Researcher: How does a binder cover exposed hydrophobic side chains while accommodating the charges around them? That is the problem at this site on the MPN domain of UPF0758 protein PSPPH_0210, from Pseudomonas savastanoi pv. phaseolicola.

The target is: ALENPTQVRNYLKAQLRHEQHEVFACLFLDNKHRVMTFEILFRGTINASYVHPRQVVKRAMAHNAASLILCHNHPSGITTPSRSDIDLTKRLKEALMLVDVHVLDHVIVGDGEPLSMVERGLM

The starting design, an 84-residue minibinder, is: SEANMTPEEARADIDKLIPKIALFLARRRIRERKAARRARGEDPDSAEDSGEDEKLFERQKKEVFAAARKVFDRWHEEWKEQLQ

Predicted complex (target, then binder):
């Protein structure tokens, strides 16, 4: 089971590290913070033009999630968040507040250790 | 898919989503109330609650409409500018 932040980040790296293009995914959690499911939502360039907050809201409702972790990869291997990543995260937090779903983190997967935007004070 | 959606289609999709959000929140509130009644040893399915459930849904719909419209309209305008 995925019981701590390190196990979660390792799981997300394993899911996304071999993707050749940017992929955006969510890890949906129940009200006891147990992982319900991992779902890839978008493939292709990750920005506000392609990751639509209302669709993330739809998927969160479909899973009856209480919280979620956002995740995507940088095929370059570099985990530094772009300005677009930060803006997207802010918009997704705002959208998910409409359905009372708490965004716990946004994890960026690259070659080294995955980056947690929460731990870096970026969300 | 979403990447090919026009601004007008996105607006229509948002309008359809609002009542679904309201229903989702109302169902969650009803489940919480039933769980609280059960914890107190009460009947979770009281008939009196059905009228309260309808009022809850209508209030949630109004609140969701206001909040969601404000949020999604802002993003809609920003999204339109990025497509140019």
């Amino acid at each position: 089971a995925l019981e701590n932040p390190t196990q979660v980040r390792n799981y997300l790296k394993a899911q996304l590290r071999h993707e050749q293009h940017e992929v955006f995914a969510c890890l949906f959690l129940d009200n006891k913070h147990r992982v319900m499911t991992f779902e890839i939502l978008f493939r292709g360039t990750i920005n506000a033009s392609y990751v639509h907050p209302r669709q993330v809201v739809k998927r969160a409702m479909a899973h009856n999630a209480a919280s979620l972790i956002l995740c995507h990869n940088h095929p370059s291997g570099i985990t530094t968040p772009s300005r677009s990543d930060i803006d997207l995260t802010k918009r997704l937090k705002e959208a998910l507040m409409l359905v009372d779903v708490h965004v716990l983190d946004h994890v960026i997967v690259g070659d080294g250790e995955p980056l947690s935007m929460v731990e870096r004070g970026l969300m | 898919s979403e990447a090919n959606m026009t601004p007008e289609e996105a607006r229509a999709d948002i309008d359809k989503l609002i009542p679904k959000i309201a229903l989702f929140l109302a169902r969650r509130r009803i489940r919480e109330r039933k769980a609280a009644r059960r914890a107190r040893g009460e009947d979770p399915d009281s008939a009196e609650d059905s009228g309260e459930d309808e009022k809850l849904f209508e209030r949630q719909k109004k609140e969701v409409f206001a909040a969601a419209r404000k949020v999604f309209d802002r993003w809609h305008e920003e999204w339109k500018e990025q497509l140019q």

Modeller: The binder lays two helices across the site. Every structure and effect on binding here is computed, not measured. Each round makes one change to the reference, the best binder so far.

Researcher: Binder R28, in helix 1, hydrogen-bonds to target N64 and the backbone of A65. What does R28E do?

Modeller: The design is far less likely to bind, by the model. No reliable pose emerges, but glutamate presumably cannot replace arginine's reach and hydrogen-bond donors.

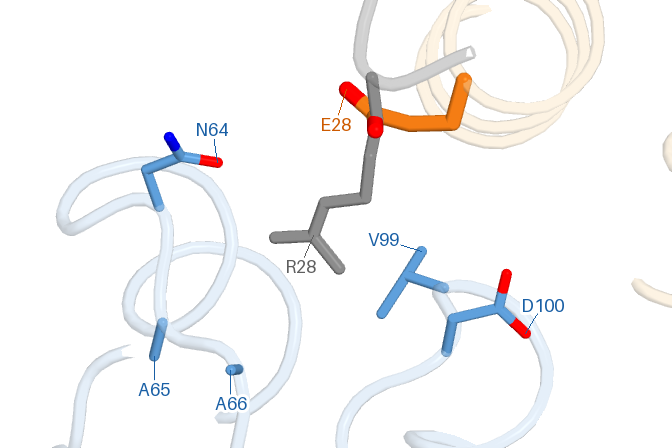
R28E near target N64, A65 and D100, with the old side chain gray, the new one orange and target residues blue. In every panel, a dashed line is a polar contact in that particular model; the text follows the consensus of the predictions, so the two can differ.

Researcher: Binder L17 rests against target R54 and K58. What about L17R?

Modeller: Binding becomes far less likely in the prediction. The pose is uncertain, though a positive charge beside two others probably brings repulsion where leucine could lie along their carbon chains.

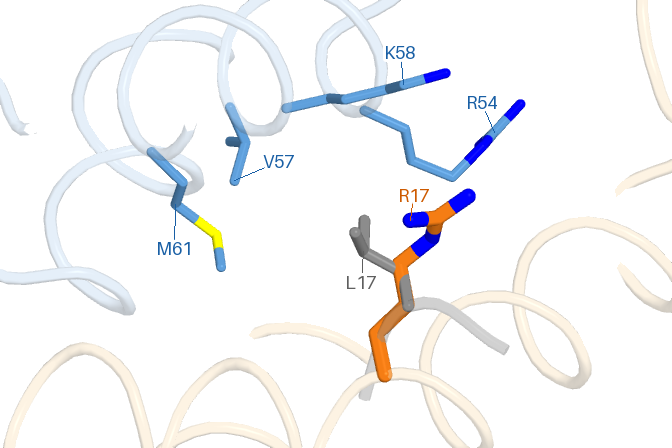
L17R with target R54, V57, K58 and M61.

Researcher: And A3E, in the binder loop where alanine touches target Y50?

Modeller: The model finds it about as likely to bind. The glutamate only grazes target H52, and binder E2 loses a backbone hydrogen bond to that histidine, suggesting these loop contacts matter little.

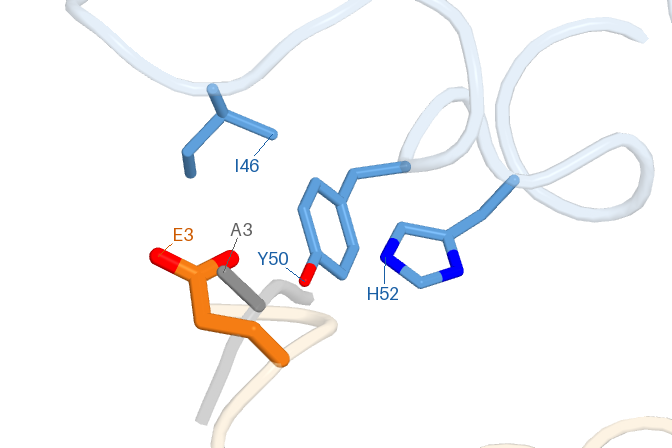
A3E beside target I46, Y50 and H52.

Researcher: In helix 2, binder W75 lies against target P53 and R91. How does W75R fare?

Modeller: Its predicted chance of binding hardly moves. Arginine still meets target P53 but sits near the like charge of R91. New packing, of binder V71 on target A95 and binder F72 on target P53, may compensate.

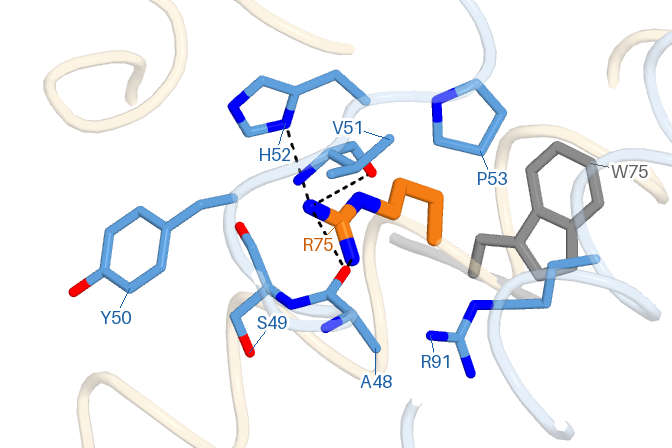
W75R among target H52, P53 and R91.

Researcher: Binder E78 forms a salt bridge with target R91. What happens with E78L?

Modeller: Binding is about equally likely, by the model. Leucine just brushes target R91, so the bridge seems dispensable in this design.

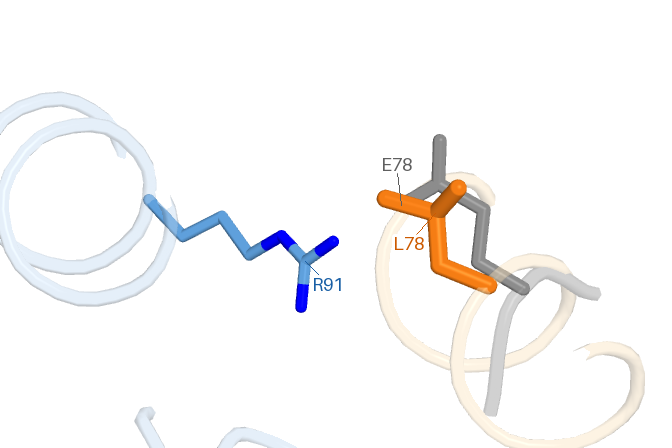
E78L next to target R91.

Researcher: Binder A68 lightly touches target L98. What does A68M give?

Modeller: A design the model considers less likely to bind. Methionine makes no more contact with target L98 than alanine does. Its bulk may be awkward here, but the contacts do not settle the cause.

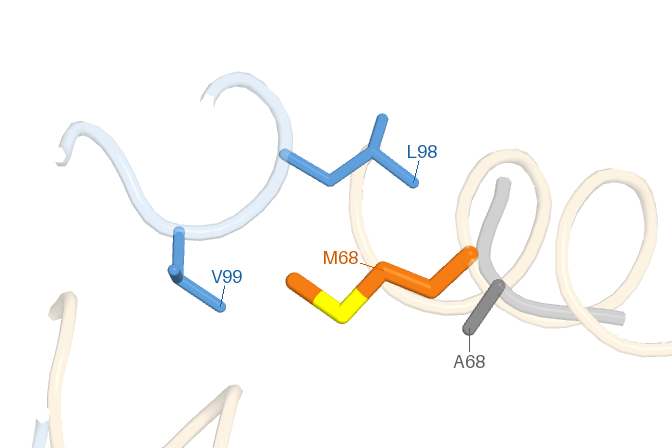
A68M near target L98 and V99.

Researcher: What about F24M, where the binder's ring covers target M61 and V99?

Modeller: The computed likelihood of binding stays much the same, so the start remains the reference. Methionine covers both residues, which may be enough. Binder R28 meanwhile trades its hydrogen bonds for a salt bridge with target D100.

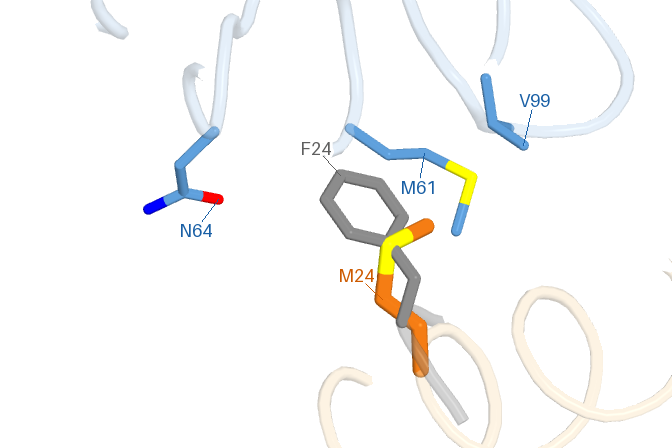
F24M with target M61, N64 and V99.

Researcher: Binder I21 sits against target V57, M61 and V99. What does I21V do?

Modeller: It makes the design far more likely to bind, by the model, and is carried into the new reference. Valine meets target M61, L98 and V99. Binder D13 gains a hydrogen bond to target Q55, binder R28 one to the target N64 backbone, and binder R29 a salt bridge with target D100, while binder E2 leaves target H52. The altered shape may let helix 1 seat better.

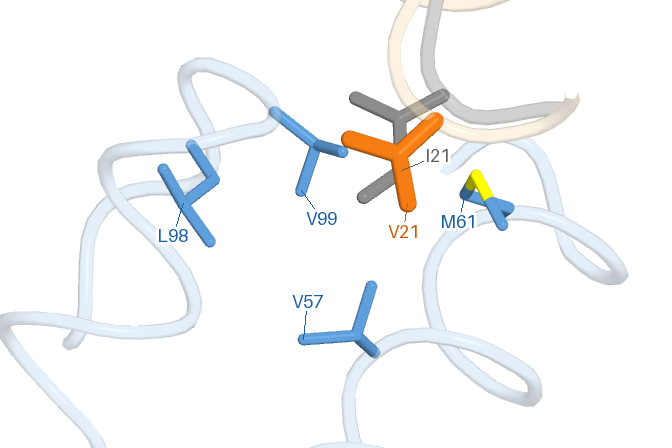
I21V among target V57, M61, L98 and V99.

Researcher: Binder D13 now pairs with target R54 and K58 and hydrogen-bonds to Q55. How does D13E compare?

Modeller: The model makes it far less likely to bind. Glutamate leans on target R54 but loses both salt bridges and the hydrogen bond. The extra carbon probably carries the charge out of position.

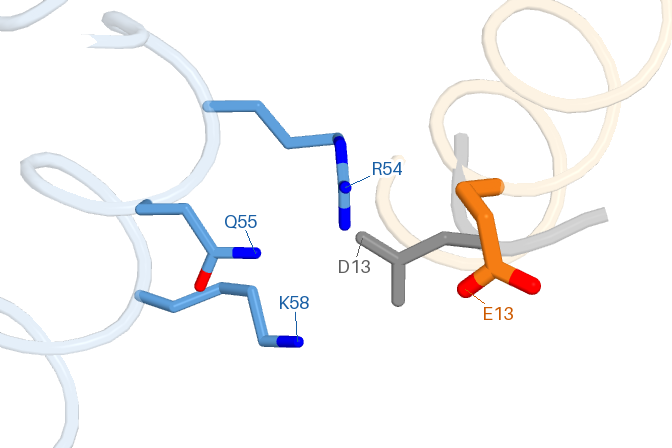
D13E beside target R54, Q55 and K58.

Researcher: And R29P, at the binder arginine that pairs with target D100?

Modeller: Predicted binding is far less likely. Proline has no lasting target contact, and neighbouring binder R28 loses its hydrogen bonds to target N64. Besides removing the bridge, proline lacks a backbone amide hydrogen and may distort the helix.

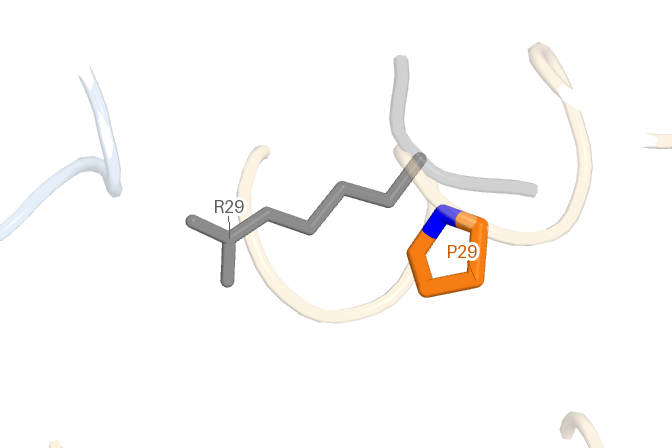
R29P, with the old binder overlaid on the new pose and no target residue close enough to draw.

Researcher: Back at binder E78 and its bridge to target R91, what does E78D do?

Modeller: This variant is far less likely to bind, the model says. The bridge survives, but binder D13 loses its hydrogen bond to target Q55, binder R28 its bond to the target N64 backbone, and binder V71 its contact with target L98. Since leucine is tolerated in the earlier reference, holding the bridge with a shorter chain may be what pulls the binder out of place.

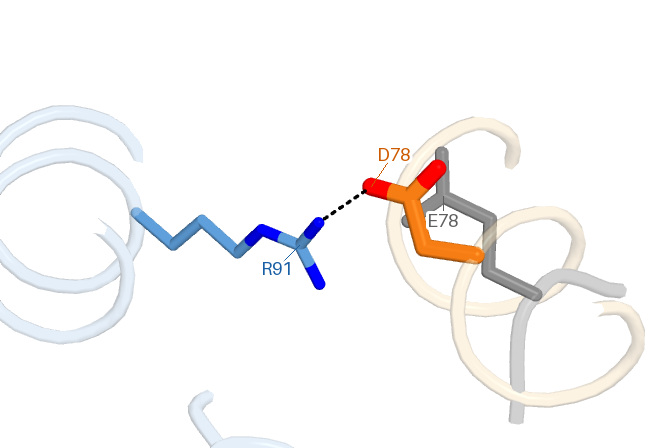
E78D next to target R91.

Researcher: Binder L25 lies against target V99 and D100. What follows from L25E?

Modeller: It is neither clearly more nor less likely to bind, by the model. Glutamate keeps both contacts despite the like charge of target D100, though binder R28 lets go of target N64. The position apparently need not be hydrophobic.

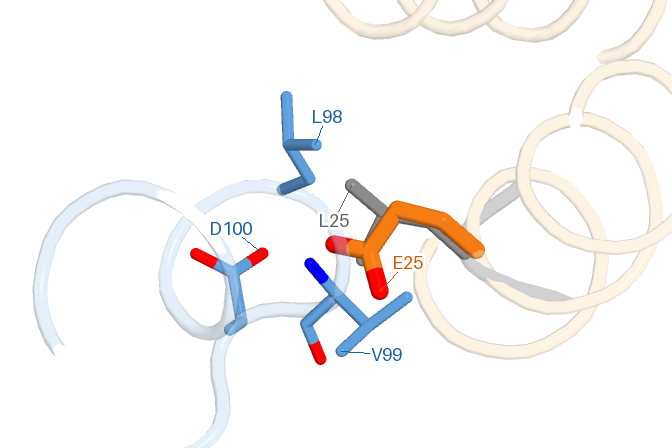
L25E near target L98, V99 and D100.

Researcher: And L25T, replacing that same leucine against target V99 and D100?

Modeller: Binding is more likely in the prediction, and the reference now carries L25T with I21V. Threonine still touches target V99 and hydrogen-bonds to the L98 backbone, while binder R28 gains a bond to the target V99 backbone. Satisfying those backbone groups plausibly explains the gain.

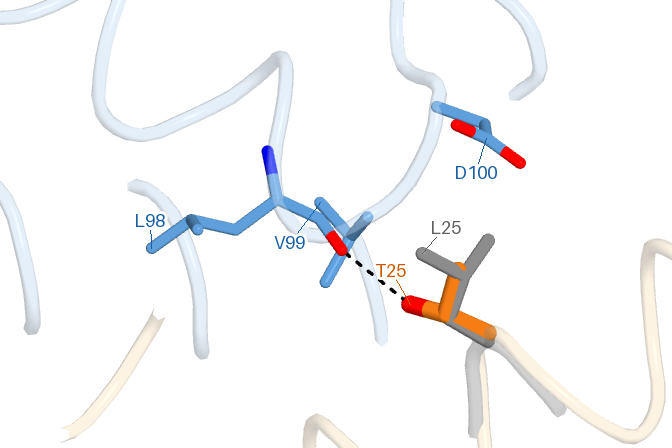
L25T near target L98, V99 and D100.

Researcher: Binder F24 still covers target M61 and V99. What about F24Y?

Modeller: The model leaves the chance of binding about level. Tyrosine keeps that packing and hydrogen-bonds to target N64, but binder R28 loses its bonds to target N64 and V99, so gains and losses may cancel.

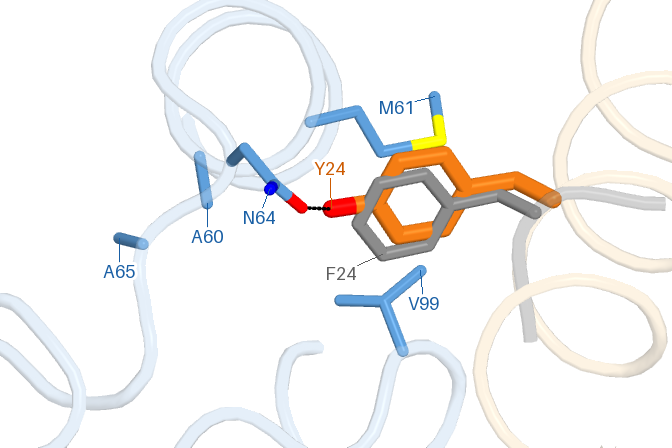
F24Y with target M61, N64, A65 and V99.

Researcher: Binder R74 forms a salt bridge with target E94. How does R74K do?

Modeller: It is predicted to be about as likely to bind. Lysine scarcely reaches target E94, which suggests this bridge contributes little.

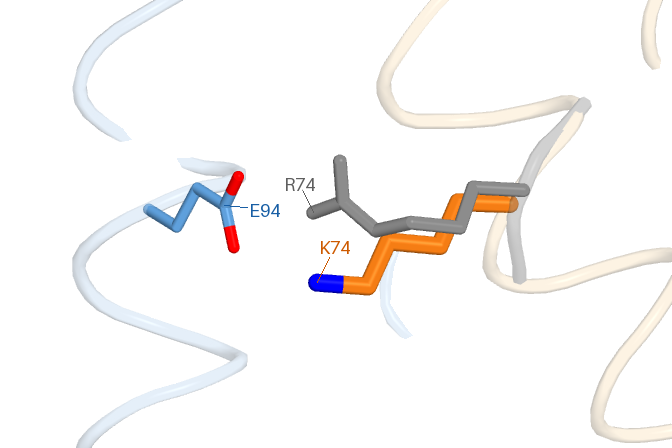
R74K beside target E94.

Researcher: Binder A12 has no consistent contact with the target. What does A12E do?

Modeller: The modelled likelihood of binding is essentially unchanged. Glutamate finds no steady partner either, probably because it lies outside the interface.

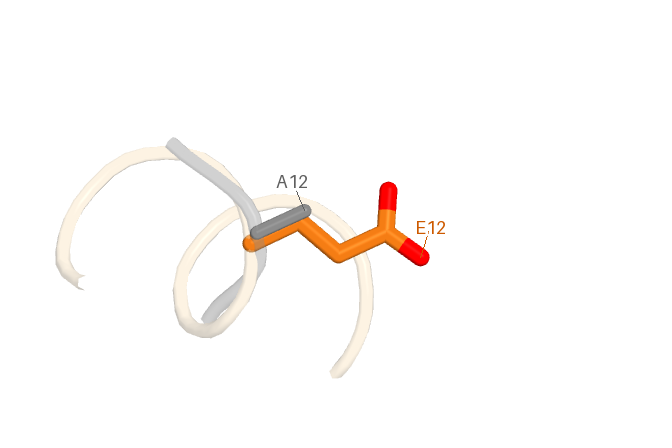
A12E, with no target residue close enough to draw.

Researcher: And K20L, where the binder's lysine grazes target M61?

Modeller: Binding remains about as likely, by the model. Leucine also only skims target M61, so its hydrophobic surface seems to go unused.

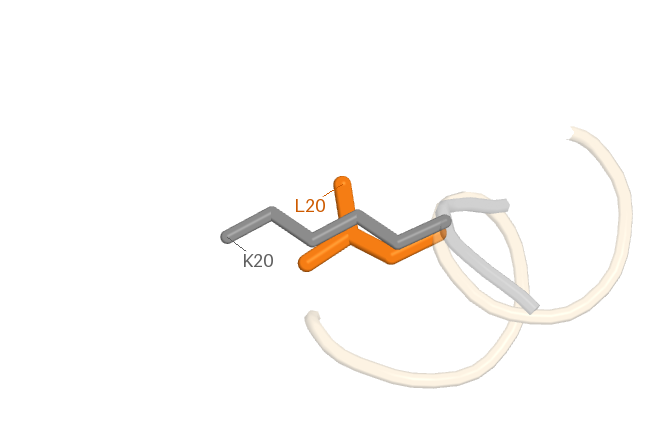
K20L, with no target residue near enough to show.

Researcher: Binder V21 meets target M61, L98 and V99. What happens with V21L?

Modeller: The model rates it about as likely to bind, and valine stays. Leucine keeps target L98 and V99, while binder L17 takes up target M61. Leucine is as large as isoleucine, so shape, more than size, probably accounts for isoleucine's poorer showing.

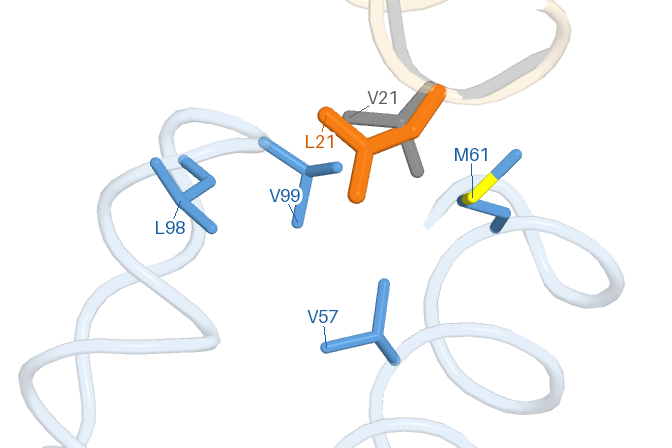
V21L among target V57, M61, L98 and V99.

Researcher: In the binder's loop, M5 brushes target R54. What about M5I?

Modeller: Its computed chance of binding is much the same. Isoleucine makes only glancing contact with target H52 and R54, consistent with a peripheral position.

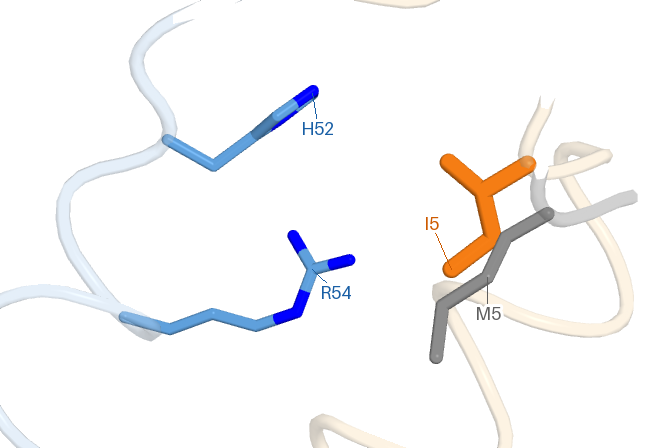
M5I near target H52 and R54.

Researcher: Which design comes out best overall?

Modeller: The one carrying I21V and L25T, which is far more likely to bind than the start, by the model, and has a confidently predicted interface.

Its sequence is: SEANMTPEEARADIDKLIPKVALFTARRRIRERKAARRARGEDPDSAEDSGEDEKLFERQKKEVFAAARKVFDRWHEEWKEQLQ

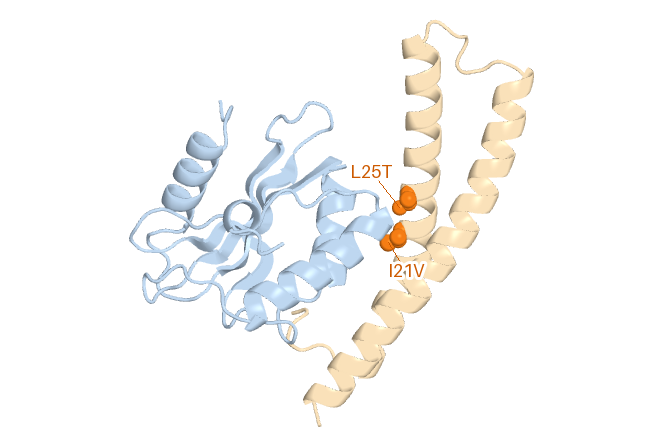
The final complex, with the target pale blue, the binder pale orange and the changed side chains, V21 and T25, as orange spheres.

Researcher: What does this target want from a binder?

Modeller: The predictions favor hydrophobic cover for target M61, L98 and V99: valine or leucine at binder position 21, and phenylalanine, tyrosine or methionine at 24. Beside that patch they favor threonine at 25 and arginine at 28 to hydrogen-bond to the target backbone, with binder R29 facing target D100. Target R54 and K58 are best met by aspartate at binder position 13 and leucine at 17.

In helix 2, binder V71 and F72 also cover target L98, though neither is varied here. Binder positions 74 and 75 and the opening loop tolerate the changes tried, and 78 accepts leucine as well as glutamate.

In the binder, the predictions argue against glutamate at 28, arginine at 17, proline at 29, isoleucine at 21 and methionine at 68. They also disfavor lengthening the acid at 13 or shortening the one at 78, where keeping the charge does not make up for altering its reach.